Client: What are the sequences?

Consultant: The target is a Co-chaperone DjlA N-terminal domain-containing protein from a Cytophagales bacterium: MFKHFEMMTAWTIADFLTYIYQLVANADMQADEGEITIIKSQVEKVLITHFGIAQYSYSDCMQKIQASEGVSLLNCTDVIRRLMPTFEFRPEVKNDIFNDLQSIAISDNDFSTAEHEIINFIKQVFLTVEMPLNS

The starting design is a 63-residue minibinder: MTPEEREYARLEQILSDLRQKLFARVLNKDITKAEHNRFEARLYVLTKQERAAKKKVKAERAQ

This is the structural model for those sequences.
Amino acid sequence: MFKHFEMMTAWTIADFLTYIYQLVANADMQADEGEITIIKSQVEKVLITHFGIAQYSYSDCMQKIQASEGVSLLNCTDVIRRLMPTFEFRPEVKNDIFNDLQSIAISDNDFSTAEHEIINFIKQVFLTVEMPLNS
Amino acid sequence: MTPEEREYARLEQILSDLRQKLFARVLNKDITKAEHNRFEARLYVLTKQERAAKKKVKAERAQ
Repeated sequence: MFKHFEMMTAWTIADFLTYIYQLVANADMQADEGEITIIKSQVEKVLITHFGIAQYSYSDCMQKIQASEGVSLLNCTDVIRRLMPTFEFRPEVKNDIFNDLQSIAISDNDFSTAEHEIINFIKQVFLTVEMPLNS
Repeated sequence: MTPEEREYARLEQILSDLRQKLFARVLNKDITKAEHNRFEARLYVLTKQERAAKKKVKAERAQ
């Protein structure tokens, strides 16, 4: 409990993005190697393009994530609500993230209902951070 | 629609309905850990069945 909370508050933007992309890739069971390769490439691109970060290790980020409570629907609203306000998310960054998530969902030529629904759910959680009441 | 395609479509609809119920509960923080674990266990079993049904549809279409 204490270690989990403190480890999550030490997460970087790289850890956060890895978590979100992995959440979609896991939508209908564990992500395959092809999806993980896509995650690595896409997160690296967002980090350098929008955050000026050239160093990225998927395995290091996943170690931090798994040391807390891992990737799950149960904890993803807390992860997003707690961490999203600590990062600067301009509209173009969010657009690139959700375009990337769509690419993960169609990577095996079968856009699944599960992945589509998870992506829409993540959008809803993002909106609860940006517009917590009537807007 | 083949019998295999019908089974896949039926399972996908059941899973979609279950995920939407879970999402609504999680989004509103209206779920206990025990209830969430029950949802996840059911999603797991049905997802395995859906994957098997999808594999049969793909094998049929490849003939």

Client: Where do they meet?

Consultant: The binder's two helices cover a hydrophobic target patch including L73, L74, I118 and F121, bordered by acidic D78 and E117, and reach target loops carrying D28, M29 and D110. Every structure and binding outcome here is computed, not measured.

Client: The first trial makes S to E at position 16, K to A at 33 and K to L at 54. The old residues hydrogen-bond to target E117, touch L74 and salt-bridge D110, respectively. Which way does binding move?

Consultant: Sharply downward, by prediction, with no reliable pose. Adding an acid and removing a lysine beside target acids may both hurt.

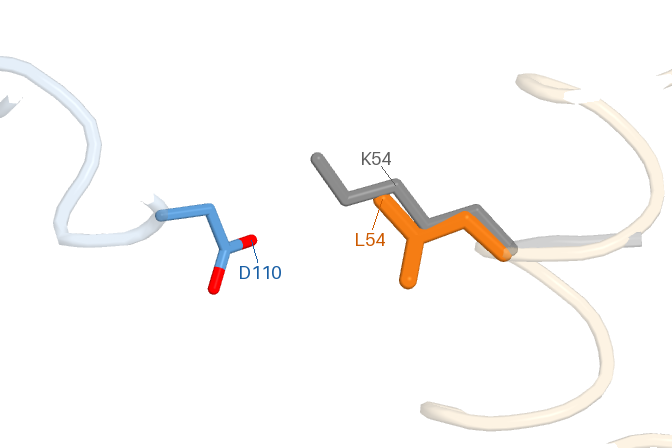
K to L at position 54 on the earlier pose near target D110, with the old side chain gray, the new orange and the target blue. In every panel, a dashed line is a polar contact in that particular model; the description keeps to bonds found in a majority of the models.

Client: How does V to Y at position 26, a first-helix residue resting on target F121, affect the favorability of binding?

Consultant: Predicted favorability plunges, and the pose becomes uncertain. Tyrosine is probably too bulky here.

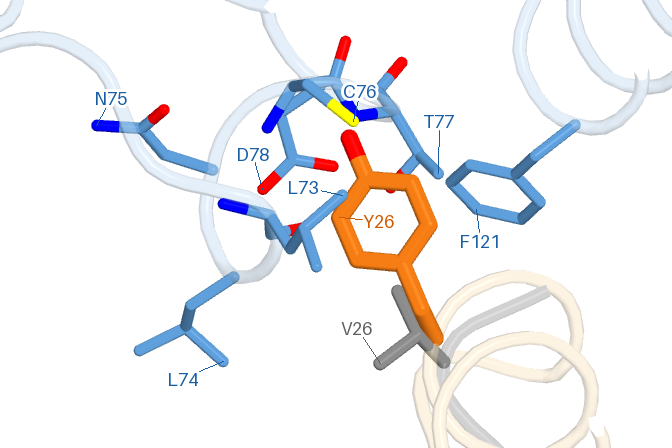
V to Y at position 26 on the earlier pose, near target L73, L74 and F121.

Client: What is expected from K to Q at position 54, the second-helix lysine paired with target D110?

Consultant: Binding is likely impaired relative to the running best. Neutral glutamine only grazes D110, suggesting the charge matters. Binder K29 also loses its bridge to target D78.

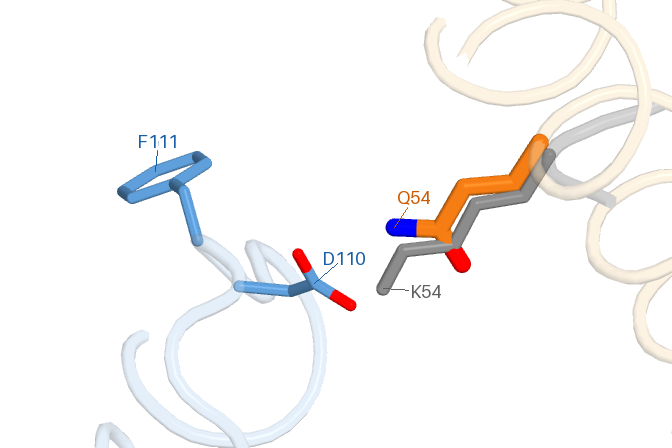
K to Q at position 54, near target D110 and F111.

Client: Take S to R at position 16, R to E at 19 and K to V at 48. S16 and R19 bond to target E117, while K48 brushes target M29. Is affinity intact?

Consultant: No, predicted affinity drops steeply, and no pose is trustworthy. E19 could repel target E117, though no mutation is isolated.

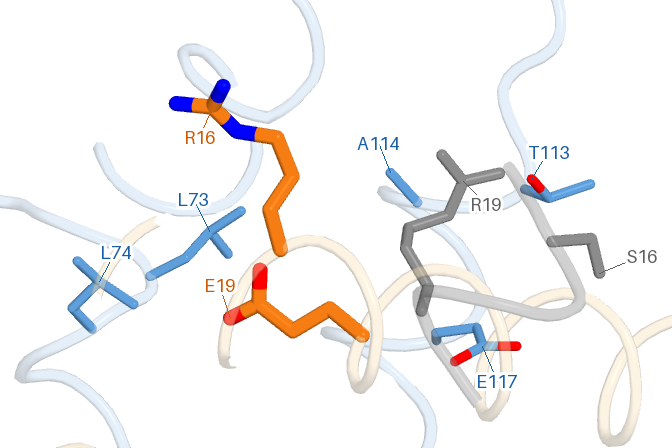
R to E at position 19 and S to R at 16, near target A114 and E117.

Client: How would F to M at position 23 and L to F at 27 change the interaction? F23 lies against target L73, E117, I118 and F121. L27 touches target F121 and V125, with a backbone hydrogen bond to R81.

Consultant: They are predicted to strengthen it, and both carry forward. M23 keeps the same partners, while F27 gives up the R81 bond but adds target Q124 and T128. Wider coverage by the ring may help, but the two share the credit.

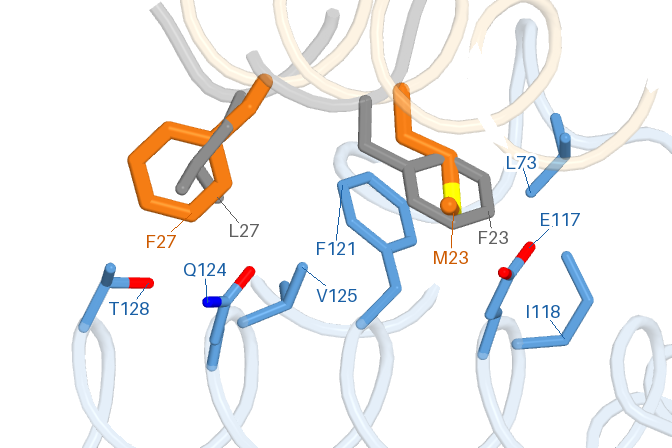
L to F at position 27 and F to M at 23, near target L73, F121 and V125.

Client: Next come R to Q at position 19, Q to E at 20 and V to Y at 26. R19 bridges target E117, Q20 skims it, and V26 now touches target L73, L74 and F121. Which direction?

Consultant: Far downward in the prediction, without a dependable pose. Y26 was similarly damaging alone, so crowding could suffice.

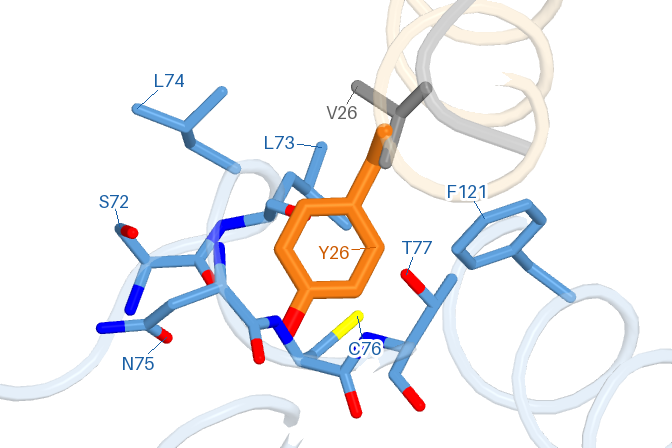
V to Y at position 26 on the earlier pose, near target L73, T77 and F121.

Client: Does favorability shift with Y to F at position 44, currently in faint contact with target M29?

Consultant: Computed favorability is essentially unaffected, so Y44 stays. Phenylalanine settles against M29, and the hydroxyl seems dispensable.

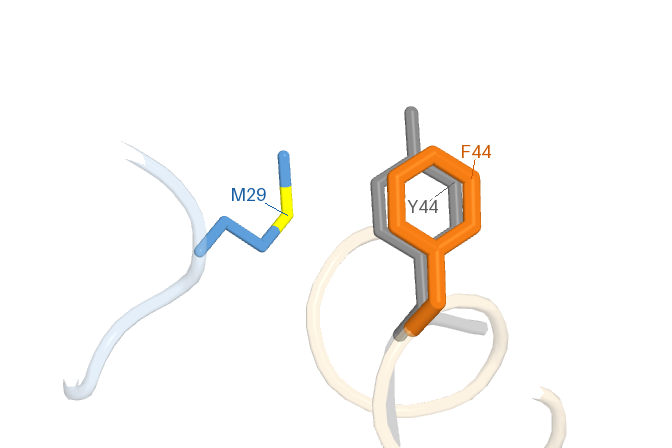
Y to F at position 44, beside target M29.

Client: What is the forecast for E to R at position 40, which grazes target M29 and L73?

Consultant: Likely weaker binding than the running best. Arginine reaches target L74, but binder V26 and K33 lose that contact, and binder K29 loses target D78. The longer side chain may disturb its neighbors.

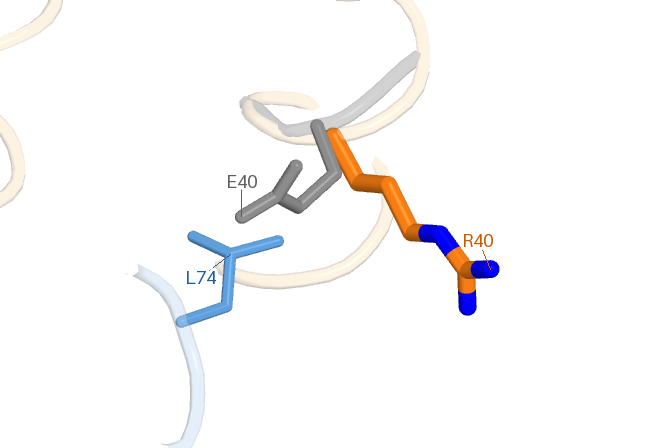
E to R at position 40 near target L74, with the old binder laid onto the new pose.

Client: Consider E to D at position 12, K to R at 29 and K to Y at 54. The originals hydrogen-bond to target T113, bridge D78 and bridge D110, respectively. Does affinity hold?

Consultant: No, modeled affinity falls. D12 hardly reaches T113, and R29 sits near the target's like-charged R81. Y54 hydrogen-bonds to D110 and touches target F111, but these gains apparently cannot offset the combined losses.

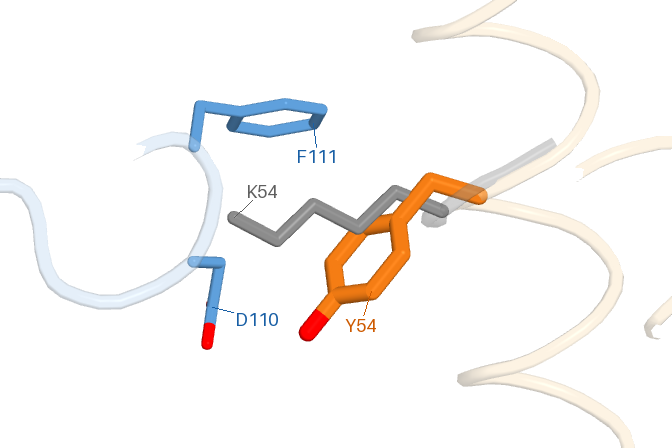
K to Y at position 54, near target D110 and F111.

Client: How would I to L at position 31, a loop residue just brushing target L74, alter the interaction?

Consultant: It is expected to weaken it. Leucine's own contact is equally faint and explains little. Binder K33 loses target L74 and binder R51 its bridge to target D28, perhaps through a shifted loop.

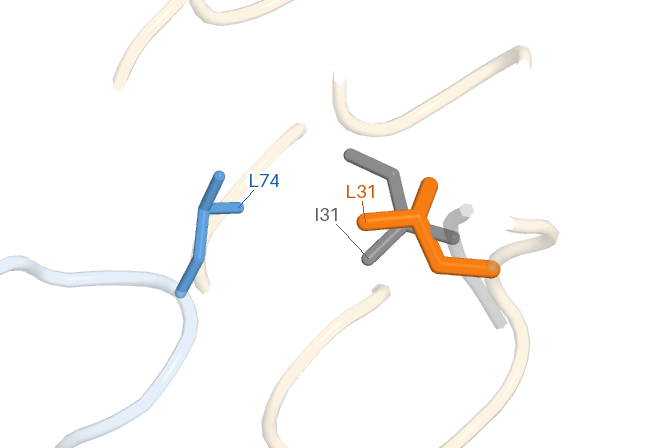
I to L at position 31, near target L74.

Client: Now E to M at position 12, R to E at 51 and K to A at 54, whose partners are target T113, D28 and D110. Where does binding go?

Consultant: Steeply downward, as modeled, with no credible placement. Removing both positive charges and facing D28 with an acid plausibly spoils the grip on the target's loops.

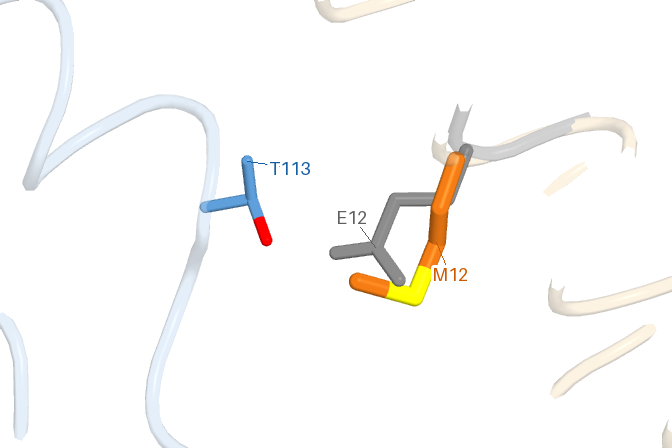
E to M at position 12 on the earlier pose, near target T113.

Client: What happens to favorability with M to Y at position 23, amid target L73, E117, I118 and F121?

Consultant: It goes up in the prediction, and Y23 joins the running best. Its partners are unchanged, so a rigid ring may simply fit better than flexible methionine.

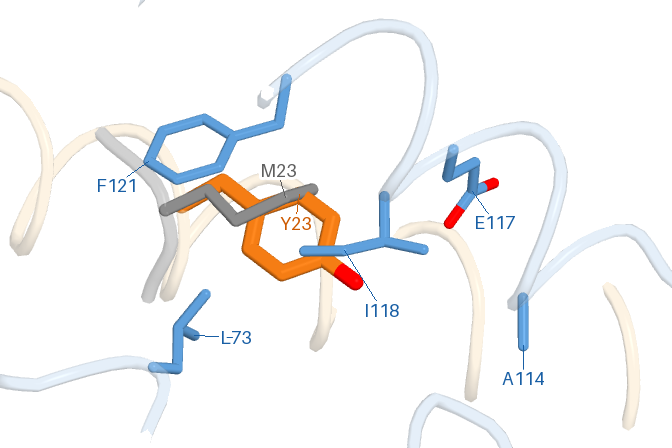
M to Y at position 23, among target L73, E117, I118 and F121.

Client: What is the outlook for R to I at position 19 with H to V at 36? R19 touches target A114 and bridges E117, while H36 meets target L74.

Consultant: Binding is likely impaired. I19 touches target T113, A114 and E117 without a salt bridge, and V36 keeps L74. Losing polarity beside E117 or bulk beside L74 could be responsible.

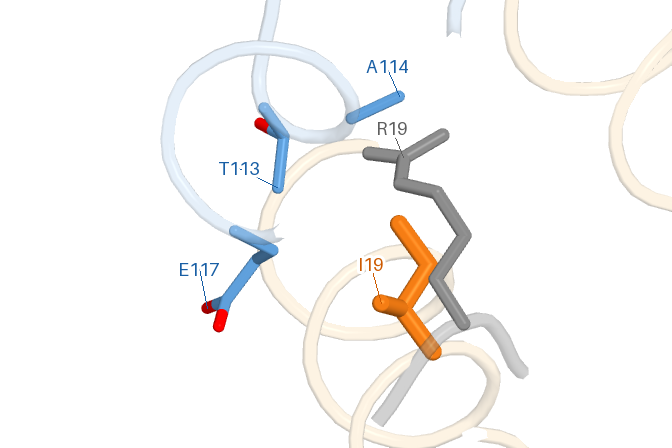
R to I at position 19, near target T113, A114 and E117.

Client: Does E to L at position 4, which has no lasting target contact, preserve affinity?

Consultant: Yes, predicted affinity is intact. Leucine also stays clear of the target and is not kept.

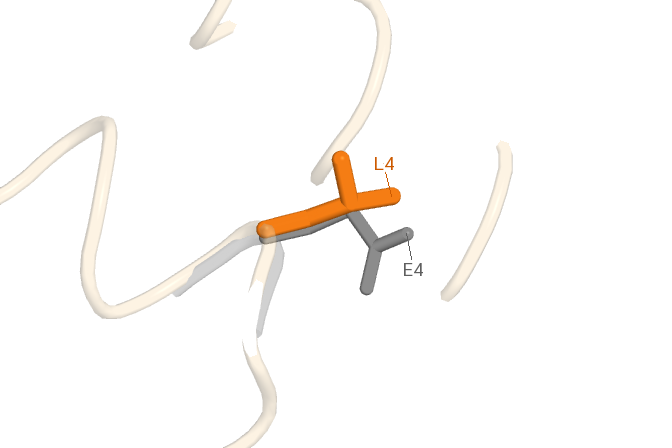
E to L at position 4, with no target residue close enough to draw.

Client: How would E to D at position 12, S to E at 16 and Q to T at 20 affect the interaction? E12 hydrogen-bonds to target T113, S16 does so to E117, and Q20 grazes E117.

Consultant: They are predicted to weaken it greatly. Both hydrogen bonds vanish, T20 loses touch, and E16 sits near E117. Repulsion between those acids probably contributes.

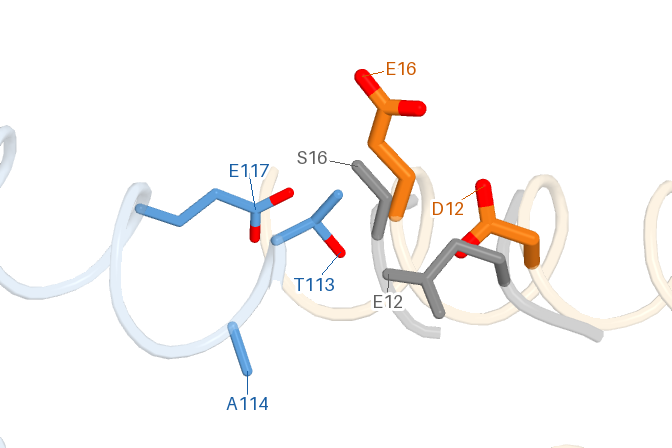
S to E at position 16 and E to D at 12, near target T113 and E117.

Client: Which way do R to W at position 19 and L to K at 22 push binding? R19 still bridges target E117, and L22 rests on target L73.

Consultant: Strongly downward, by prediction, leaving the pose unresolved. Tryptophan may crowd the site, or lysine may put charge against a hydrophobic surface.

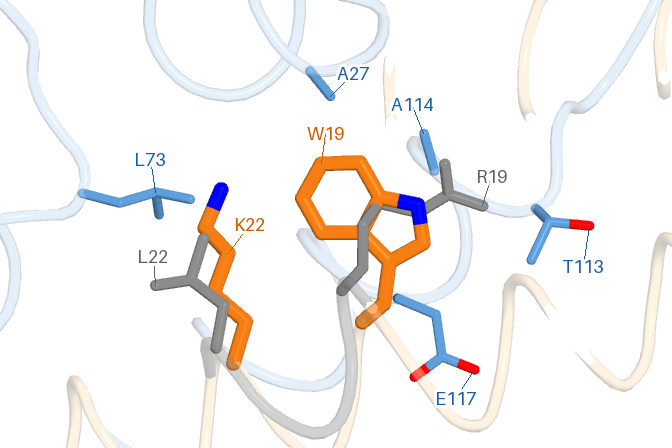
R to W at position 19 and L to K at 22, near target L73 and E117.

Client: How does favorability respond to Y to F at position 23, H to F at 36 and K to R at 48? Y23 occupies the patch around target F121, H36 touches target L74, and K48 makes no stable contact.

Consultant: Computed favorability rises, and all three carry forward. F23 keeps its partners, F36 spans target L73 and L74, and R48 stays free. Added hydrophobic coverage is a plausible reason, though the mutations are not separated.

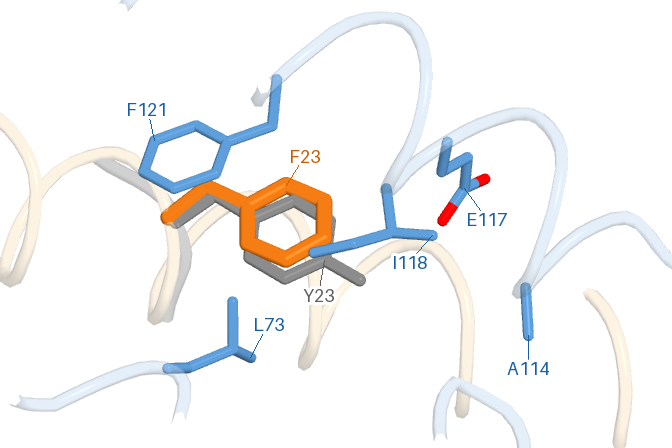
Y to F at position 23, among target L73, E117, I118 and F121.

Client: What is expected of R to H at position 19, the arginine touching target A114 and bridging E117?

Consultant: Binding is likely comparable, and R19 stays. Histidine touches both without the salt bridge, so that bridge appears replaceable.

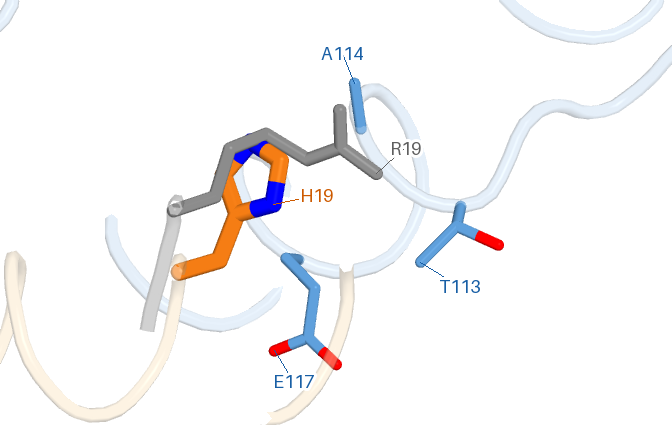
R to H at position 19, near target A114 and E117.

Client: Take E to L at position 4, I to L at 14 and L to M at 43. Only L43 steadily touches the target, at M29. Is affinity preserved?

Consultant: Yes, modeled affinity holds, and none is kept. M43 loses target M29 while binder R51 picks it up, perhaps compensating.

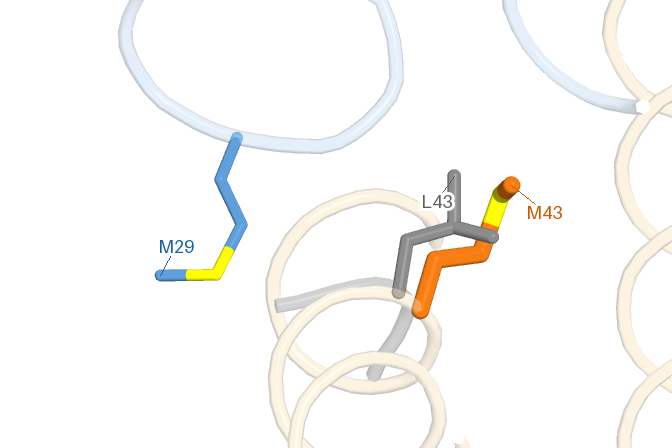
L to M at position 43, near target M29.

Client: Which design is best overall?

Consultant: The one with F27, F36 and R48, and with F23 restored. It has a confident modeled interface and is predicted to bind far better than the start: MTPEEREYARLEQILSDLRQKLFARVFNKDITKAEFNRFEARLYVLTRQERAAKKKVKAERAQ

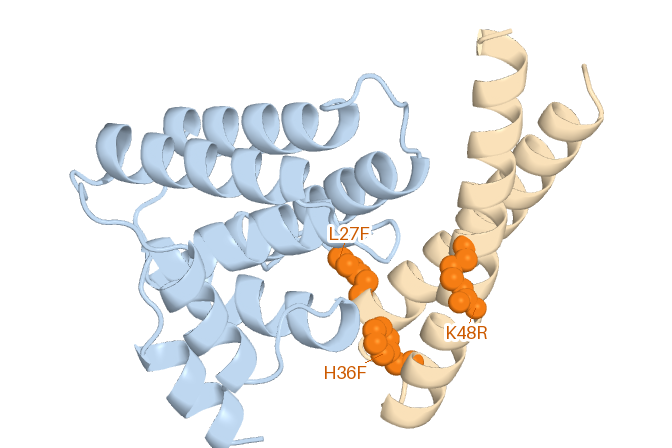
The final complex, target pale blue and binder pale orange, with side chains that differ from the start as orange spheres.

Client: So what does this target want?

Consultant: The predictions favor aromatic rings at binder positions 23, 27 and 36, covering target F121, V125, L73 and L74, with compact valine at 26. Around that core, they favor binder K29, R51 and K54 facing target D78, D28 and D110, and binder E12 and S16 hydrogen-bonding to target T113 and E117. Position 19 accepts arginine or histidine. They argue against tyrosine at 26, arginine at 40, leucine at 31 and losing the charge at 54, and, less certainly because those mutations came in groups, against acids at 16, 19 or 51.